# Exploring an antibody interface with acyl carrier protein AcpXL

The target was acyl carrier protein AcpXL from Alphaproteobacteria: MENIEEKVLELVRKQTGIDPKQITPNRKFEDLNLDSVAIVELVFSLEETFDISIPFEGLDESEIKKHFYNVSSLADHIKDLLQKNA

The starting antibody Fv (heavy chain H: and light chain L:, each numbered sequentially, with target residues left unprefixed): VH: QVQLVESGGGLVKPGGSLRLSCAASGFTIKGFMASWVRQAPGKGLEWVGRIFSKSYYYTTDYAAPVKGRFTFSRDDSKNTLYLQMSSLKTEDTALYYCTTGDISKKGSRGRLEYWGQGTLVTVSS VL: DIQMTQSPSSLSASVGDRVTITCRASQSIDNKLNWYQQKPGKAPKFLIYAASNLAGGVPSRFRGSGSGTDFTLTISSLQPEDFATYYCQQFDSSPWTFGQGTKVEIK

This is the structural model for those sequences.
């Protein structure tokens, strides 16, 4: 678990079928044309990989945009969730 | 006892529609992801798609051959899953299973743990 | 899509034999593979999850192993009740896909 960002990047590249060259830690998810199904599938894969719950039901739009902005922000959120569950 | 019972199968002409139901008993489907899997006579298993729980906004995901023609839904208050089929083709002829698994445990997210006995859909002129 | 290829398509073996079934994924799926057993006229039965973990109530003669692209299901001492078709299934990415099945016949 030492490189959460690298693992998240790997999963985003693998799960979405988007050209891996377009997916970098700072690239906004909204610029990648990810639909809601792809986002749910990504969350599902991340939860299995990190053995955590990534709640997004009931979050307001600003909370969602904060955590699901790019690979880097999502990795930070996962790190925070891992620490709270530890 | 845990049980899934599919119903609504039958004979239908190409281009027709059919609605399958899957009634659960002995457990509450509210927190479960569910899948539909079909098996053509004498053939192997084919995943048709899945419907996520309320925590994932009831998101649905379909295999390419059925996308745009099949629609999954669920009614957690009735403990029941539904599959609406339209524009049916002869290649849709199969025994249709509903299947579920508890997604809360590590290593559990792809498992199809509980299965019904299936309901037969025959698409023939 | 991830294609799952099982080998052999069928086999015949005697009671007590060691049986090995292989499943190959078209790309790495880590350990995200399940096995199912299906007897004639019955629904599939959940057998092994995450490559190597036995489902509840599954006899210890069944063993799963492998990771990445190459996986095996082993029955250490085949019993008459093990006559069935066995399927692997990947859950790494959508669409979830099954192997074509391996039919095990007991002589």
């Amino acid at each position: 678990m030492e490189n959460i960002e690298e693992k998240v990047l790997e999963l985003v590249r693998k799960q979405t079928g988007i050209d891996p060259k377009q997916i970098t830690p700072n690239r906004k998810f909204e610029d990648l044309n990810l639909d809601s199904v792809a986002i749910v599938e990504l969350v599902f894969s991340l939860e299995e990989t990190f053995d955590i719950s990534i709640p997004f039901e009931g979050l307001d739009e600003s909370e969602i945009k904060k955590h699901f902005y790019n690979v880097s922000s999502l990795a930070d959120h996962i790190k925070d969730l891992l620490q709270k569950n530890a | 006892q845990v049980q899934l019972v599919e119903s609504g199968g039958g004979l239908v002409k190409p281009g027709g529609s059919l609605r399958l139901s899957c009634a659960a008993s002995g457990f509450t489907i509210k927190g479960f992801m569910a899948s539909w899997v079909r098996q053509a006579p004498g053939k192997g298993l084919e995943w048709v798609g899945r419907i996520f729980s309320k925590s994932y906004y009831y998101t649905t995901d379909y295999a390419a051959p059925v996308k745009g023609r099949f629609t999954f839904s669920r009614d957690d208050s009735k403990n029941t899953l539904y599959l609406q089929m339209s524009s049916l083709k002869t290649e849709d002829t199969a025994l249709y299973y509903c299947t579920t698994g508890d997604i809360s445990k590590k290593g559990s997210r792809g498992r199809l743990e509980y299965w019904g006995q299936g309901t037969l859909v025959t698409v023939s002129s | 899509d991830i294609q799952m290829t099982q080998s052999p398509s069928s086999l015949s073996a005697s009671v007590g034999d060691r049986v090995t079934i292989t499943c190959r994924a078209s790309q790495s799926i880590d350990n995200k593979l399940n096995w199912y057993q299906q007897k004639p006229g019955k629904a599939p039965k959940f057998l092994i999850y995450a490559a190597s973990n036995l489902a509840g109530g599954v006899p210890s003669r069944f063993r799963g192993s492998g990771s990445g692209t190459d996986f095996t299901l082993t029955i250490s001492s085949l019993q008459p009740e093990d006559f069935a078709t066995y399927y692997c299934q990947q859950f790494d990415s959508s669409p979830w896909t099954f192997g074509q099945g391996t039919k095990v016949e007991i002589k």

All structures here were computer models, and every effect on binding was predicted from them rather than measured.

## Candidate 1: L:S28D

Replacing serine with aspartate in CDR-L1, L:S28D, left predicted binding about the same. L:S28 hydrogen-bonded to the target's K14 through its backbone, and L:D28 did likewise. The added negative charge formed no salt bridge with that lysine, so the new side chain apparently had little to contribute. The starting sequence remained the working design.

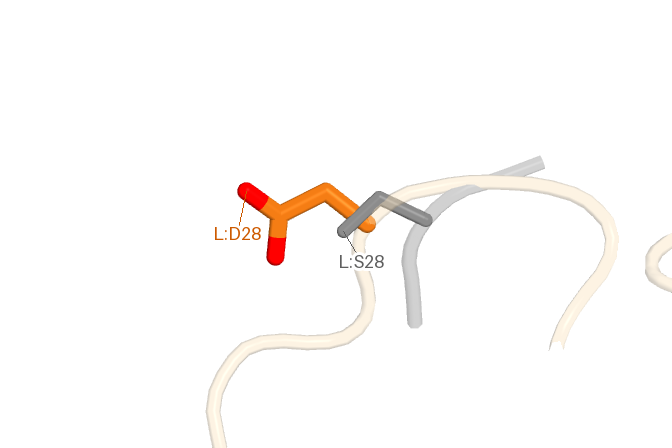
L:S28D, with the old side chain in gray and the new one in orange; target residues, blue in these close-ups, were too distant to draw here. The close-ups each come from a single predicted structure, whose polar contacts are dashed; the description keeps to bonds found in a majority of the models.

## Candidate 2: H:K54N, H:T59W and H:K105F

H:K54N and H:T59W in CDR-H2, together with H:K105F in CDR-H3, weakened predicted binding. H:T59 had rested against V37 and V40 on a target helix, whereas the much larger tryptophan met S36 and V40. Asparagine at H:54 lost the lysine's faint contact with E57, and neither residue at H:105 engaged the target consistently.

Elsewhere, H:K106 left D51, while gains included a salt bridge from L:D30 to K14. The tryptophan may have fitted poorly, or removing lysines may have reduced attraction to an acidic target, but the effects could not be separated. None of the replacements was kept.

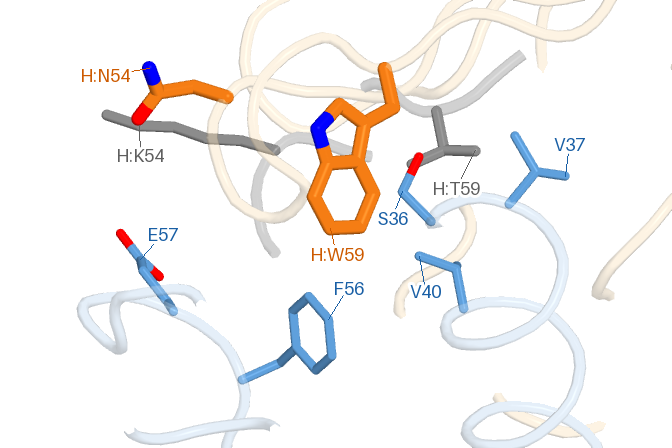
H:T59W and H:K54N beside target residues S36, V37, V40, F56 and E57.

## Candidate 3: H:S55K

With H:S55K in CDR-H2, predicted binding became stronger. The serine had hydrogen-bonded to E57 in a target loop. Lysine instead formed a salt bridge with E47 on the neighboring helix and a hydrogen bond with S53. Its length and positive tip probably let it reach a polar, acidic site that serine could not. This became the working design.

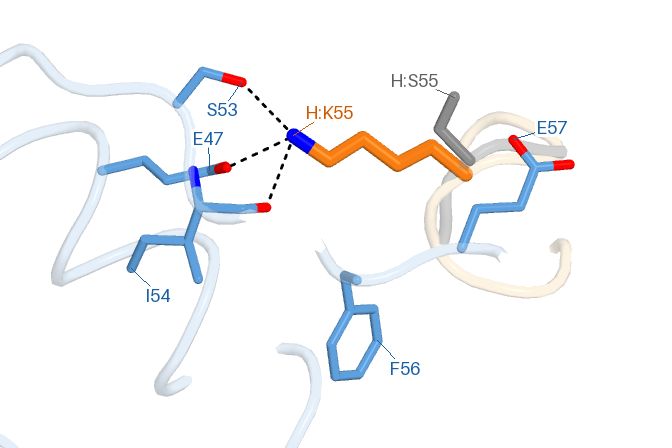
H:S55K with target residues E47, S53, I54, F56 and E57.

## Candidate 4: H:K106P

Predicted binding hardly moved with H:K106P in CDR-H3. The lysine had leaned against D51 without forming a salt bridge, and proline touched both D51 and I52. In the light chain, L:D30 lost a salt bridge to K7. The charge at H:106 seemed dispensable here, although small gains and losses could have canceled. The working design kept its lysine.

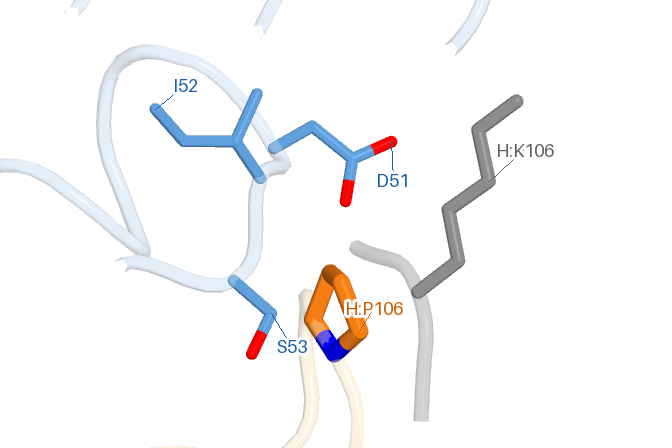
H:K106P near target residues D51, I52 and S53.

## Candidate 5: L:I29Q

The CDR-L1 replacement L:I29Q made no appreciable difference to predicted binding. Neither isoleucine nor glutamine maintained contact with the target, so the added hydrogen-bonding group had no partner across the interface. It was not carried forward.

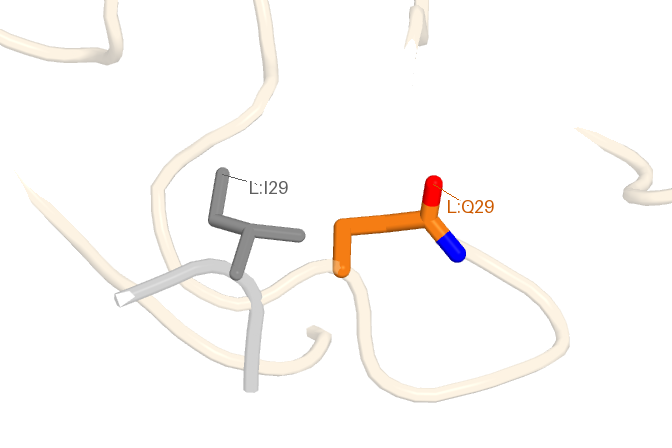
L:I29Q, with no target residue near enough to be drawn.

## Candidate 6: H:K54R

Exchanging one positive side chain for another, H:K54R in CDR-H2, left predicted binding essentially level. Lysine lay against E57, and arginine kept that contact while adding a salt bridge to it. A charge pair on a loop may bring little net benefit when water can satisfy both partners nearly as well. H:K54 stayed.

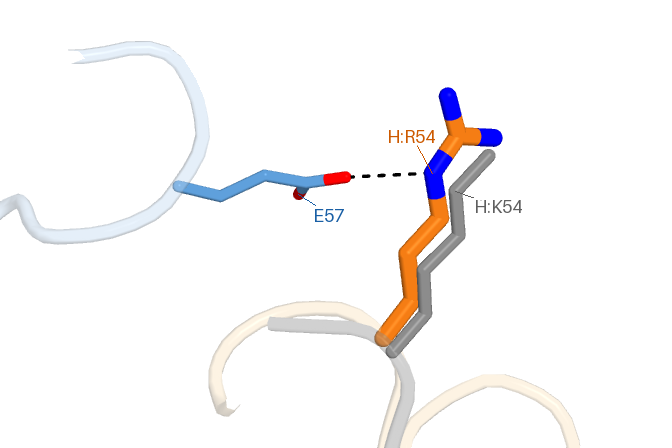
H:K54R and target residue E57.

## Candidate 7: H:R50K

H:R50K in CDR-H2 gave stronger predicted binding. Although the arginine had paired with E41 in the starting model, in the working design it only grazed E41 and F44. Lysine made a salt bridge with E41, and nearby H:F52 also settled against that glutamate. In CDR-H3, H:K106 lost contact with D51 and H:R109 with E47.

Since the charge was unchanged, the gain probably came from fit, with the slimmer lysine placing its charge more readily beside E41. The working design now carried H:R50K and H:S55K.

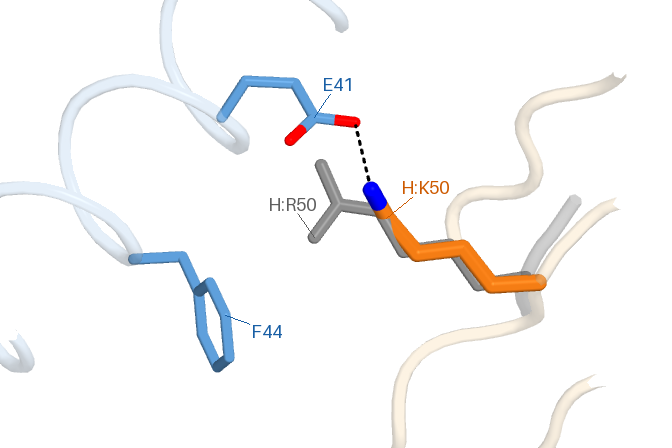
H:R50K facing target residues E41 and F44.

## Candidate 8: L:S28Q

For L:S28Q in CDR-L1, predicted binding was much as before. The backbone hydrogen bond to K14 persisted, and the more distant H:K106 regained contact with D51. Serine, aspartate and glutamine had all behaved alike at L:28, as would be expected for a contact made by the main chain. The serine was retained.

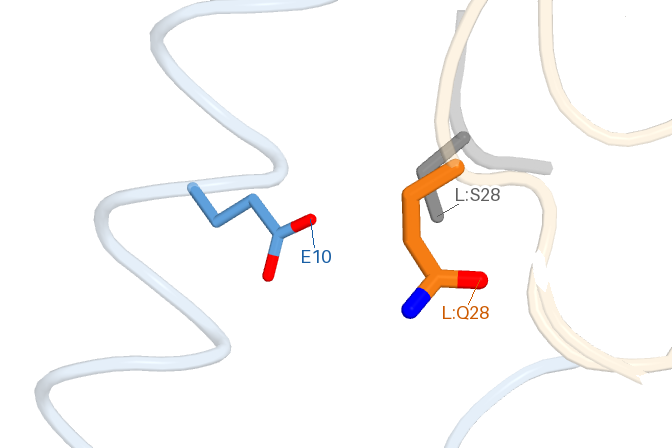
L:S28Q alongside target residue E10.

## Candidate 9: H:G107N, H:S108K and L:D92K

Combining H:G107N and H:S108K in CDR-H3 with L:D92K in CDR-L3 led to weaker predicted binding. L:D92 had nestled against K14 and formed a salt bridge with it, whereas lysine put a positive charge beside another positive charge. The backbone hydrogen bond from H:G107 to D51 disappeared, as did the slight contact between H:S108 and E48, and neither new heavy-chain residue found a lasting partner.

Charge reversal near K14 was a plausible cause, but the heavy-chain losses could also have mattered. The whole set was dropped.

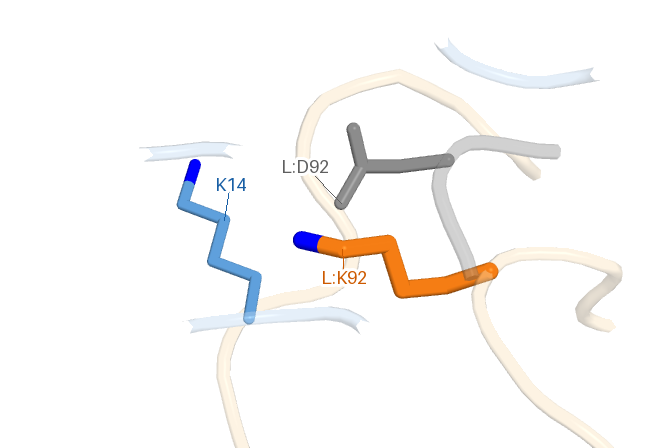
L:D92K next to target residue K14.

## Candidate 10: L:D92W

Predicted binding was weaker with L:D92W alone. Tryptophan lay against L11 and K14 on the target's first helix, but could not reproduce the aspartate's salt bridge to K14. This suggested that the negative charge was worth more than extra nonpolar contact, and that losing it was costly even without introducing repulsion. The working design kept L:D92.

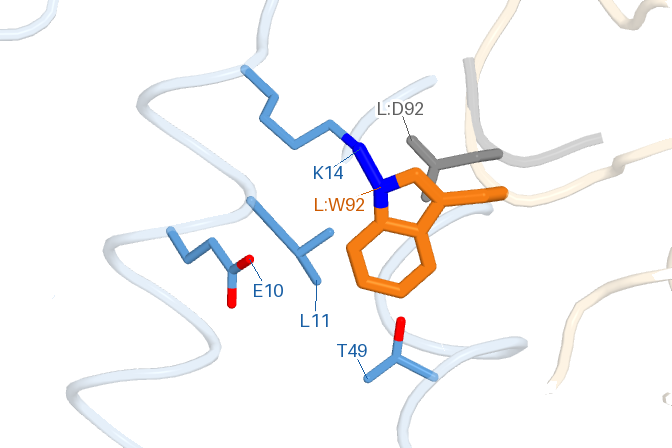
L:D92W among target residues E10, L11, K14 and T49.

## Candidate 11: H:K55L

Putting leucine into CDR-H2 with H:K55L made predicted binding weaker. In the working design, the lysine formed a salt bridge with E47 and hydrogen bonds with S53 and the backbone of I54. Leucine, which has no polar tip, merely rested against E57. Renewed contacts from H:K106 to D51 and H:R109 to E47 did not make up the difference.

Serine and leucine had both fared worse than lysine here, pointing to a need for reach and positive charge together. H:K55 remained.

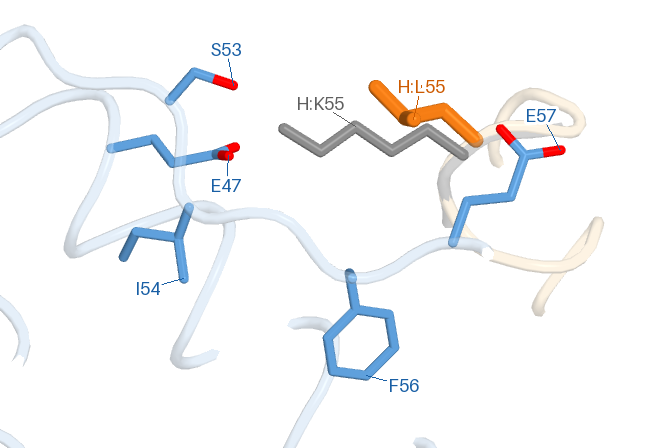
H:K55L with target residues E47, S53, I54, F56 and E57.

## Candidate 12: H:Y57I

H:Y57I in CDR-H2 had little effect on predicted binding. Tyrosine had touched F56 and E57 and hydrogen-bonded to the backbone of F56. Isoleucine preserved only the packing against F56, while H:K106 and H:R109 again picked up D51 and E47, respectively. Nonpolar contact with F56 may have been the main job of this position, though the gains elsewhere could have masked a loss. The working design was unchanged.

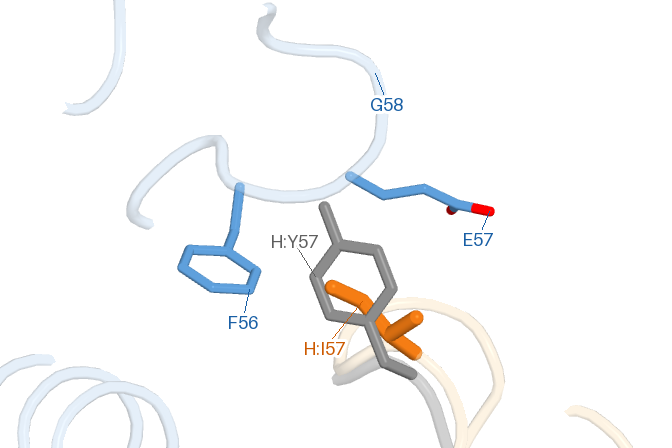
H:Y57I beside target residues F56, E57 and G58.

## Candidate 13: H:R109Y

The result of H:R109Y in CDR-H3 was weaker predicted binding. Arginine had lain across F44 and E48, hydrogen-bonding through its own backbone to E48 and also to the backbone of I52. Tyrosine still touched F44, but exchanged the other contacts for a hydrogen bond to E41.

Other residues were affected too: H:M33 left F44, H:K55 lost its bond to S53, and H:Y56 no longer pressed against E47. The rigid, uncharged ring seemed to unsettle the wider interface, and it was not adopted.

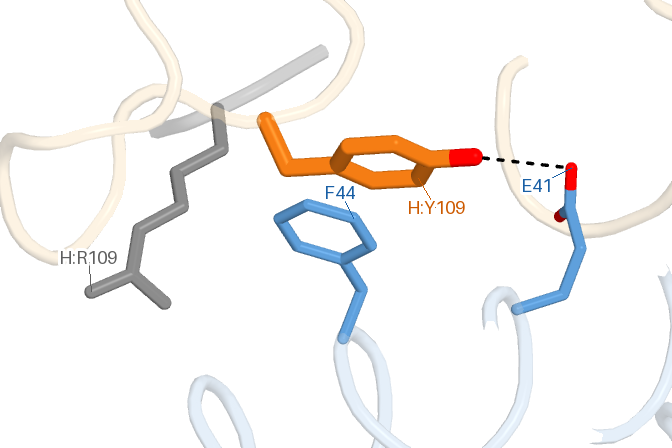
H:R109Y with target residues E41 and F44, the old binder overlaid on the new pose.

## Candidate 14: H:Y56F, L:D92T and L:S94Y

When H:Y56F in CDR-H2 was joined by L:D92T and L:S94Y in CDR-L3, predicted binding became far weaker. Phenylalanine at H:56 sat among V40, V43, F44 and F56, but lacked the hydroxyl for tyrosine's hydrogen bond to E47. Threonine at L:92 gave up the K14 salt bridge and made no regular contact. Tyrosine at L:94 reached V37 and E41, where serine had only brushed E41.

H:K54 gained a salt bridge to E57 and H:K55 reached F56, but the links from H:M33 to F44, H:K55 to S53 and H:T59 to V40 were lost. Candidate 10 made the missing aspartate a likely contributor, though each replacement's share was unknown. All were discarded.

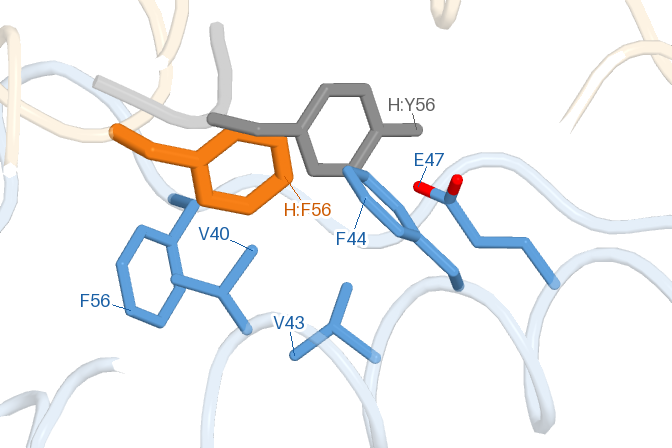
H:Y56F surrounded by target residues V40, V43, F44, E47 and F56.

## Candidate 15: H:G107K, H:L112K and L:A55Q

H:G107K and H:L112K in CDR-H3, along with L:A55Q in CDR-L2, strengthened predicted binding. Lysine at H:107 preserved the glycine's backbone hydrogen bond to D51, added one to the backbone of E48, and lay against both acidic residues. H:112 and L:55 had no sustained target contact before or after.

Meanwhile, H:K54 formed a salt bridge with E57 and H:K55 settled against F56 and E57, while H:M33 and H:R109 left F44. H:K107 offered the most direct explanation, but it was never tested alone, and overall charge or loop shape could also have helped. All three replacements entered the working design.

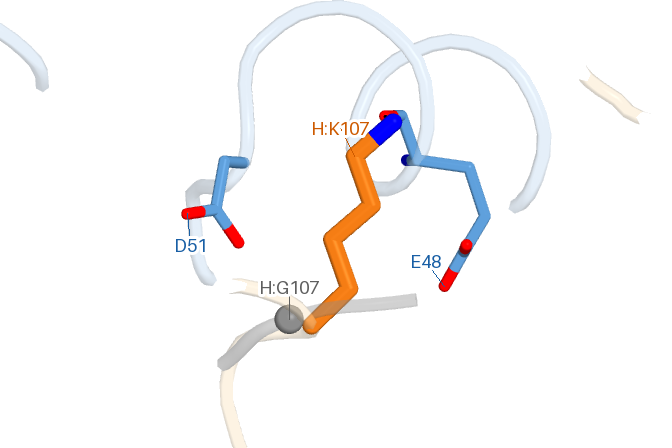
H:G107K against target residues E48 and D51.

## What the predictions favor against AcpXL

The best design was candidate 15, carrying H:R50K, H:S55K, H:G107K, H:L112K and L:A55Q. Its modelled interface was confident, and its predicted binding was far stronger than that of the starting antibody.

The final sequence: VH: QVQLVESGGGLVKPGGSLRLSCAASGFTIKGFMASWVRQAPGKGLEWVGKIFSKKYYYTTDYAAPVKGRFTFSRDDSKNTLYLQMSSLKTEDTALYYCTTGDISKKKSRGRKEYWGQGTLVTVSS VL: DIQMTQSPSSLSASVGDRVTITCRASQSIDNKLNWYQQKPGKAPKFLIYAASNLQGGVPSRFRGSGSGTDFTLTISSLQPEDFATYYCQQFDSSPWTFGQGTKVEIK

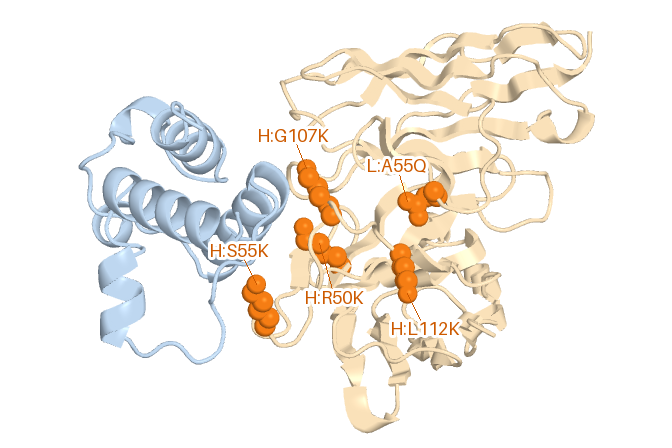
The whole final complex, with the target in pale blue, the binder in pale orange and side chains differing from the start as orange spheres.

The predictions favored a nonpolar center bordered by well-placed charges. H:F52, H:Y56, H:T59, H:I103 and L:W96 covered the helical patch of V37, V40 and F44, while either tyrosine or isoleucine served at H:57 against F56. Around that center, the clearest preferences were lysine at H:50 for E41, lysine at H:55 for E47 and the adjacent loop, and aspartate at L:92 for K14. Lysine at H:107 beside E48 and D51, and the H:Y56 hydroxyl at E47, also looked useful, although neither was tested in isolation.

The models argued against trading the charged residues at H:55, H:109 or L:92 for nonpolar or aromatic ones, and suggested caution about a positive charge near K14. Little came of changing L:28, which bonded through its backbone, or L:29, which stayed clear of the target. Above all, they favored long, positive side chains that could reach the acidic residues around F44, with a negative one reserved for K14.